Design review: a nanobody against a RelE/ParE family toxin

The starting design was a 116-residue nanobody set against a type II toxin-antitoxin system RelE/ParE family toxin from a Caldilineaceae bacterium. All structures and binding effects described here were inferred by computation, not observed in experiments.

Target sequence: MFRLAWSKEVLNYLKDNQGLINQLELAFADLRQSSSGLPPYGIVDEGIGADHYIWRIHGHAILIRKGVDHGHPKLWSEAIKPIAPDFFE

Starting nanobody: EVKLVESGGGLVQPGGSLRLSCAASGSGSSLDDMGWYRQTPGKQRDLVADITSKGHTAYGDSVKGRFTISRDNTKNTVYLQMNSLKPEDTAVYYCYGARRGSRDYWGQGTQVTVSS

Here is the predicted structure of the unmutated complex.
């Protein structure tokens, strides 16, 4: 089980998009329970540095860092943005 | 290669309903995420609704409570039930699909027009 931390940027974005919080709560709970630290659904883009991935879910791209904090597995939700139309091309 | 084919668009009066369908076909047509975006002239595409392979849904704020997304994984098809339609819902609706390790796919779009 991973502990999950939220950057100030992500928290501020979700504050301004309160409906999205409700939609993501189950997804983040399932991510925390993942044995690999990768989400069980949504799209995962890999190949960026050894400890980061991009989780695409519900029209948003979320930058996740996977690592260890004080000996415990941890994920950081470091950035979030809506996916621009040209990203899909 | 996956092909997405939309159907169900058209002209409807305010307060009416439409049901959009989008079938995925072709090699690898089992998609992880499917959903709907819409676009009005001069604006970027906005998320209307999407649904993951596990059935988790999200909706744009302007359509919550009026639209319902669902999928039938045995048919590789996603549906959008649109109720209580408003003139503001007028747009081209695009089916979207994605699979891990593959490119994203878009349909050609279907026009929905809400007008008296």
């Amino acid at each position: 089980m991973f502990r999950l931390a939220w950057s100030k940027e992500v928290l501020n974005y979700l504050k301004d998009n309160q409906g999205l919080i409700n939609q993501l709560e189950l997804a983040f709970a399932d991510l925390r329970q993942s044995s690999s630290g990768l989400p069980p659904y949504g799209i995962v883009d890999e190949g960026i540095g050894a400890d980061h991935y991009i989780w695409r879910i519900h029209g948003h791209a979320i930058l996740i860092r996977k690592g260890v904090d004080h000996g415990h597995p941890k994920l950081w939700s470091e950035a979030i943005k809506p996916i621009a139309p040209d990203f899909f091309e | 290669e996956v092909k997405l084919v939309e159907s169900g668009g058209g002209l409807v009066q305010p307060g009416g309903s439409l049901r959009l369908s989008c079938a995925a076909s072709g090699s690898g047509s089992s998609l992880d995420d499917m959903g709907w975006y819409r676009q009005t002239p001069g604006k970027q595409r906005d998320l209307v609704a999407d649904i993951t392979s596990k059935g988790h849904t999200a909706y744009g704020d302007s359509v919550k409570g009026r639209f319902t997304i669902s999928r039938d994984n045995t048919k590789n098809t996603v549906y959008l039930q649109m109720n209580s339609l408003k003139p503001e819902d007028t747009a081209v609706y695009y089916c979207y699909g994605a699979r891990r390790g593959s490119r994203d796919y878009w349909g050609q779009g279907t026009q929905v027009t809400v007008s008296s």

Residues are numbered sequentially along each chain, without an antibody numbering scheme. In the binder's CDR2, D50 hydrogen-bonded to target H58, A58 lay against target Q23 and H58, and T52 and H56 met target Y41. D33 in CDR1 and A98 in CDR3 rested on target I43. Also in CDR3, R100 bonded to the backbone of target P39, Y41 and G42, while Y96 and D104 engaged target R56. Framework residues L47 and W106 touched target H58 and F88, respectively.

Round 1. S53I + D104V in the binder sharply weakened predicted binding. S53 in CDR2 had made no lasting contact, whereas D104 had formed a salt bridge with target R56. Valine cannot supply that charge, but the variant had no reliable pose, and the two effects could not be separated.

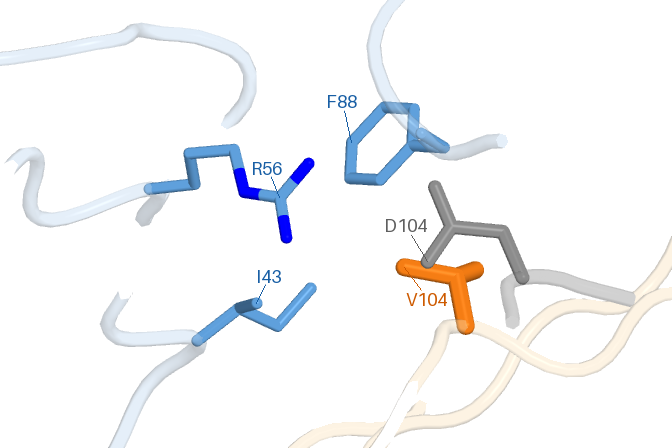
D104V beside target I43, R56 and F88, with the old side chain gray, the new one orange and target residues blue. Dashes in these pictures mark polar contacts in a single prediction; only those that persist from model to model count as bonds in the text.

Round 2. Predicted affinity after D33E + A58M stood below that of the baseline. Both replacements lengthened interface side chains, one at target I43 and the other at target Q23 and H58. With no dependable placement of the variant, the cause stayed unclear.

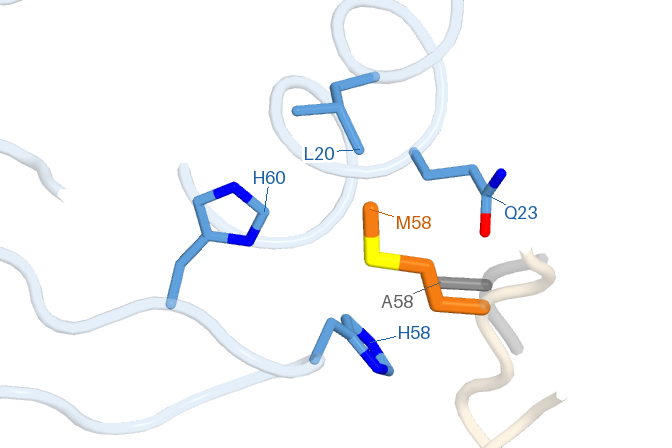
A58M near target L20, Q23, H58 and H60.

Round 3. Once L31F + A58G was introduced, the modelled interaction stayed about the same. CDR1 position 31 had no stable contact with either side chain, and glycine only grazed target Q23 and H58, suggesting that the alanine methyl had contributed little. Binder D32 took up contact with target I43 as A98 lost it, and R100 traded backbone bonds to target P39 and G42 for one to V44. The baseline was kept.

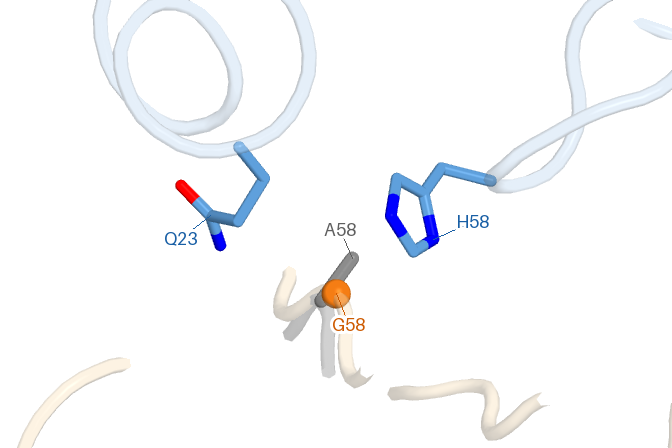
A58G beside target Q23 and H58.

Round 4. D32I + T52I pushed predicted binding far downward. D32 had only brushed target I43, while T52 had leaned on target Y41. Added bulk or lost polarity may have been responsible, but no trustworthy pose emerged to show which.

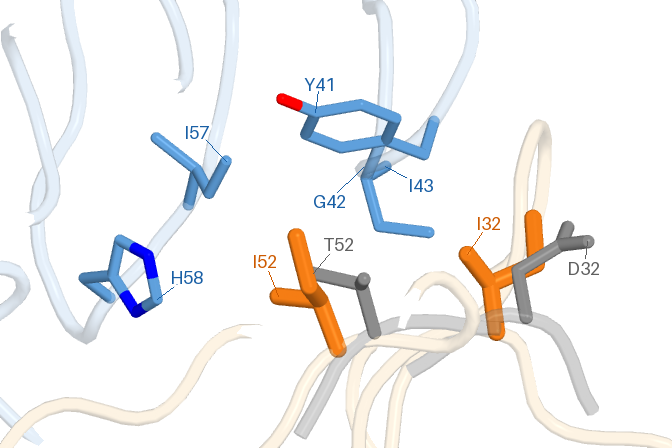
T52I + D32I among target Y41, G42, I43, I57 and H58.

Round 5. Under Y96I + R100L, computed affinity went down steeply, and the binder could not be placed with confidence. Neither aliphatic side chain could reproduce the hydrogen bonds from Y96 to target R56 or from R100 to the target backbone, a plausible reason for the loss.

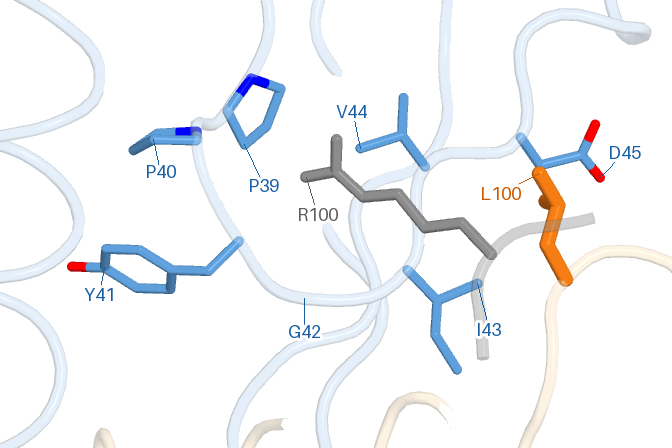
R100L along target residues P39 to D45.

Round 6. In the modelling, K54E + A58R appeared to compromise binding severely. The first reversed a CDR2 charge at the fringe of target P40 and Y41, and the second put a long cation where alanine had met target Q23 and H58. The resulting pose was too uncertain to interpret.

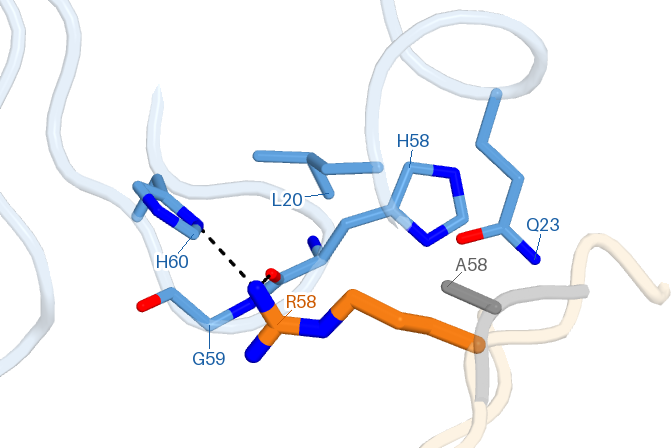
A58R near target L20, Q23, H58 and H60.

Round 7. A58Y + D104V strengthened predicted binding, and the pair entered the baseline. The tyrosine spread over target G19, L20, Q23 and H58 and hydrogen-bonded to target N17. Valine exchanged the salt bridge for nonpolar contact with target I43 and F87.

The pose also shifted. Binder D32 reached target Y41, K54 reached target D30, and D33 left target I43 to bond with the G42 backbone. Binder H56 lost target Y41, and Y96 lost its bond to target R56. Broader hydrophobic coverage probably outweighed these losses, though neither replacement was isolated. D104V was evidently not harmful in every setting, despite round 1.

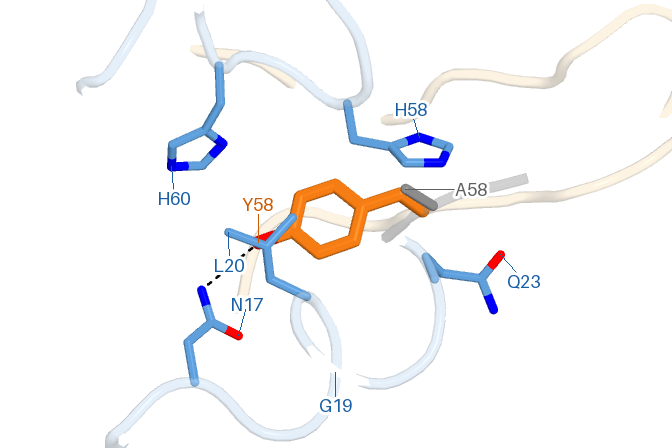
A58Y with target N17, G19, L20, Q23 and H58.

Round 8. Predicted affinity after D33E + Y58N stood far below that of the baseline, with no credible pose. Asparagine could hardly cover the tyrosine's patch around target L20, and the longer glutamate may have been unable to keep aspartate's bond to target G42.

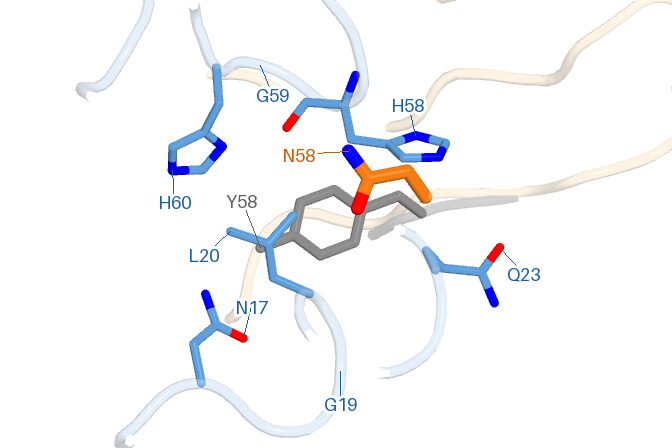
Y58N in an overlay of the two designs, near target N17, L20, Q23 and H58.

Round 9. Once D33G + T57S was introduced, the computed interaction persisted essentially unaltered, and neither replacement was adopted. Glycine gave up the contact with target G42, so that hydrogen bond seemed dispensable. CDR2 position 57 remained peripheral, skimming target Q23 with either side chain.

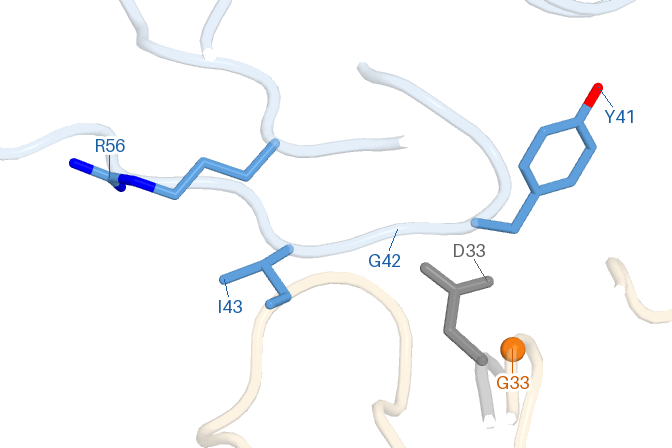
D33G near target Y41, G42, I43 and R56.

Round 10. D50G + T57S drove predicted binding steeply downward and left the pose unresolved. D50 had hydrogen-bonded to both the backbone and the side chain of target H58. Because T57S had been tolerated in round 9, losing this carboxylate was the likelier cause.

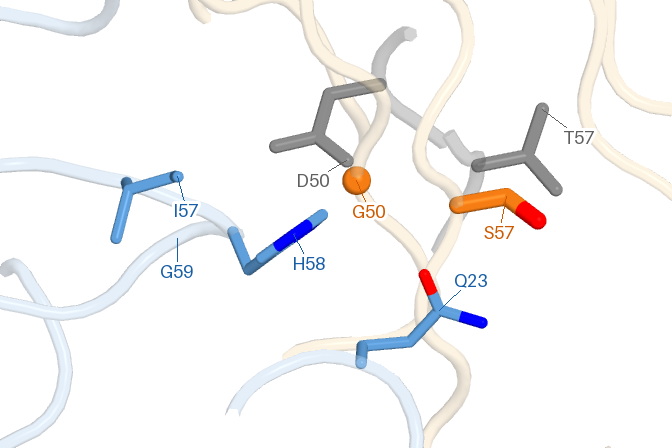
D50G + T57S beside target Q23, I57, H58 and G59.

Round 11. Under Y58K + A98L, modelled affinity fell heavily. Lysine replaced the ring covering target L20 and H58 with a flexible charged chain, while leucine added bulk where alanine already touched target I43. Either could have disturbed the fit, and no reliable pose distinguished them.

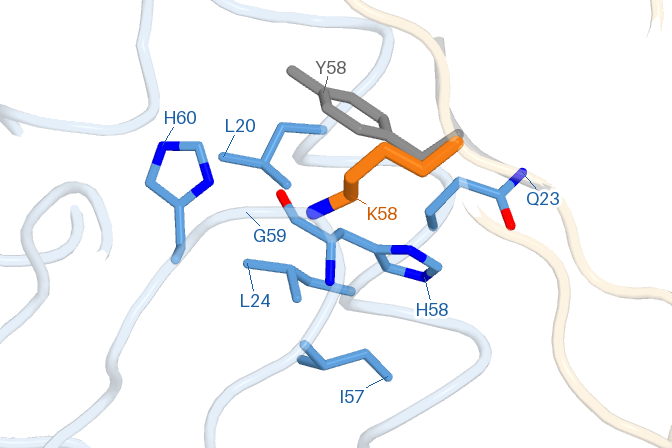
Y58K in an overlay of the two designs, near target L20, Q23 and H58.

Round 12. According to the calculations, Y58R + R100K appeared to damage binding badly, leaving the binder without a dependable position. The aromatic contact at 58 was again removed. Lysine kept the charge at 100 but lacked the guanidinium of arginine, which in the baseline had bonded to the backbone of target P39 and lain against P40.

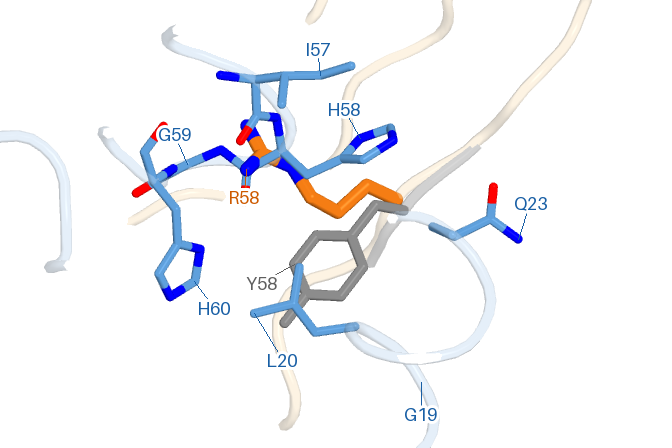
Y58R in an overlay of the two designs, near target G19, L20, Q23 and H58.

Round 13. D33F + T57P strengthened predicted binding, and both were carried forward. Phenylalanine replaced the hydrogen bond to target G42 with packing against G42 and I57, which suggested that this spot suited a nonpolar ring. Proline scarcely reached target Q23 but may have stiffened CDR2, so the gain could not be assigned to F33 alone.

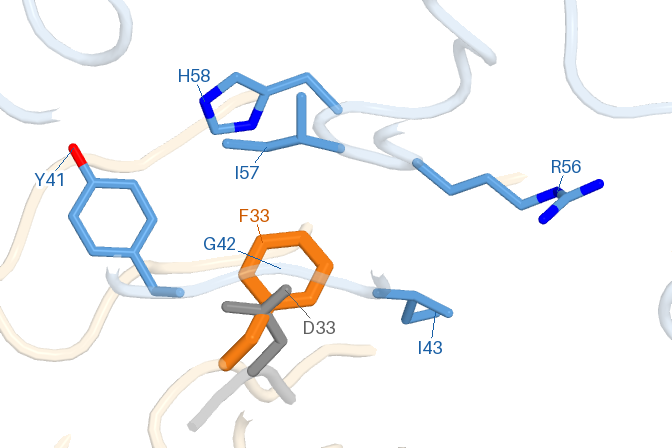
D33F among target Y41, G42, I43 and I57.

Round 14. Predicted affinity after Y58R + Y96R stood far below that of the baseline. Y58 had by then rested on target L20 and H58, and Y96 had been in slight contact with target I43. Two cations probably suited these partly nonpolar surfaces poorly, although no convincing pose was available to check this.

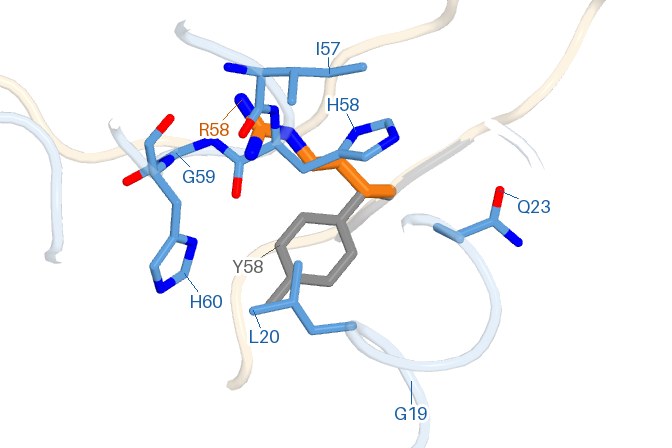
Y58R in an overlay of the two designs, near target L20, Q23, H58 and H60.

Round 15. Once T52S + Y58P was introduced, the modelled interaction weakened greatly and the pose became uncertain. Serine removed a methyl group from the residue touching target Y41. Proline took away the ring over target L20 and H58 and may also have distorted the binder's backbone.

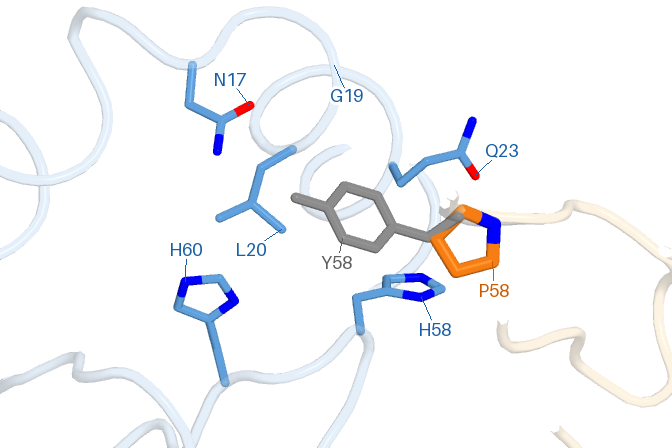
Y58P in an overlay of the two designs, near target N17, L20, Q23 and H58.

Round 16. A98P + S102G pushed predicted binding upward, and both CDR3 replacements joined the baseline. Proline settled against target I43, which alanine had come to touch only lightly. Where serine had made no consistent contact, glycine formed a backbone-to-backbone hydrogen bond with target V44. A restraint at 98 and added freedom at 102 may together have fitted the loop to this strand.

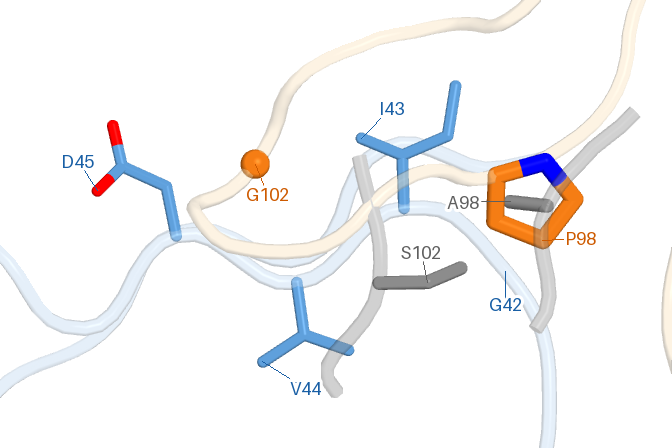
S102G + A98P in an overlay of the two designs, along target G42, I43, V44 and D45.

Round 17. Under T52S + Y58R, expected affinity dropped sharply, again without a reliable pose. The replacements trimmed the side chain at target Y41 and removed the ring lying on target L20, Q23 and H58. Arginine at 58 had now fared badly with four different partners, which implicated it, while T52S had never been tried apart from a change at 58.

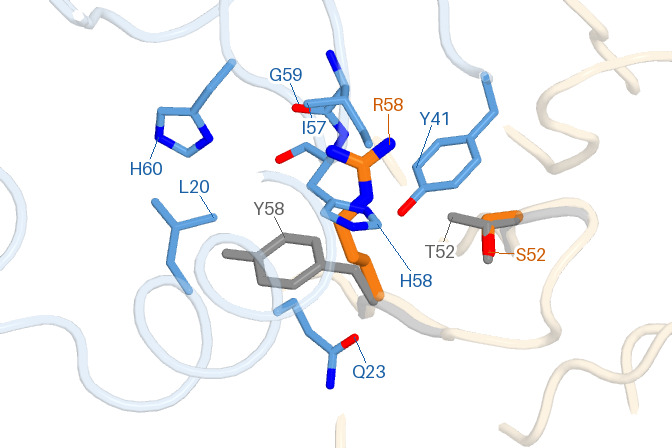
Y58R + T52S in an overlay of the two designs, near target L20, Q23, Y41 and H58.

The best design was that of round 16, carrying D33F + T57P + A58Y + A98P + S102G + D104V. Its predicted binding was far better than that of the start, and its interface was modelled with confidence.

Final nanobody: EVKLVESGGGLVQPGGSLRLSCAASGSGSSLDFMGWYRQTPGKQRDLVADITSKGHPYYGDSVKGRFTISRDNTKNTVYLQMNSLKPEDTAVYYCYGPRRGGRVYWGQGTQVTVSS

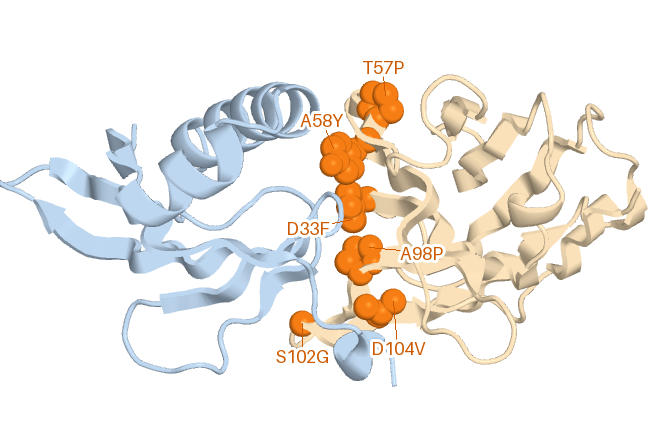
The final complex, with the target pale blue, the binder pale orange and side chains that differ from the start as orange spheres.

The predictions favored a binder that combined a polar anchor with broad nonpolar coverage. The anchor was binder D50, bonded to target H58 and flanked by L47. Aromatic rings suited binder position 58, over target L20, Q23 and H58, and position 33, over target G42 and I57. Target I43 took nonpolar contact from binder Y96, P98 and V104, the last also reaching target F87, while glycine at 102 paired with the backbone of target V44. Binder D32 and T52 met target Y41, H56 met target L26, and K54 formed a salt bridge with target D30. Framework Y37 and W106 covered target F88, and Q44 touched target P85. The original bonds to target R56 did not need to be kept.

The predictions argued most clearly against removing D50, placing a positive charge at 58, or giving up the tyrosine there. Glutamate at 33 and replacements at 52 or 100 also appeared only in poorer designs. Since every round changed two positions, these preferences remained inferences from pairs.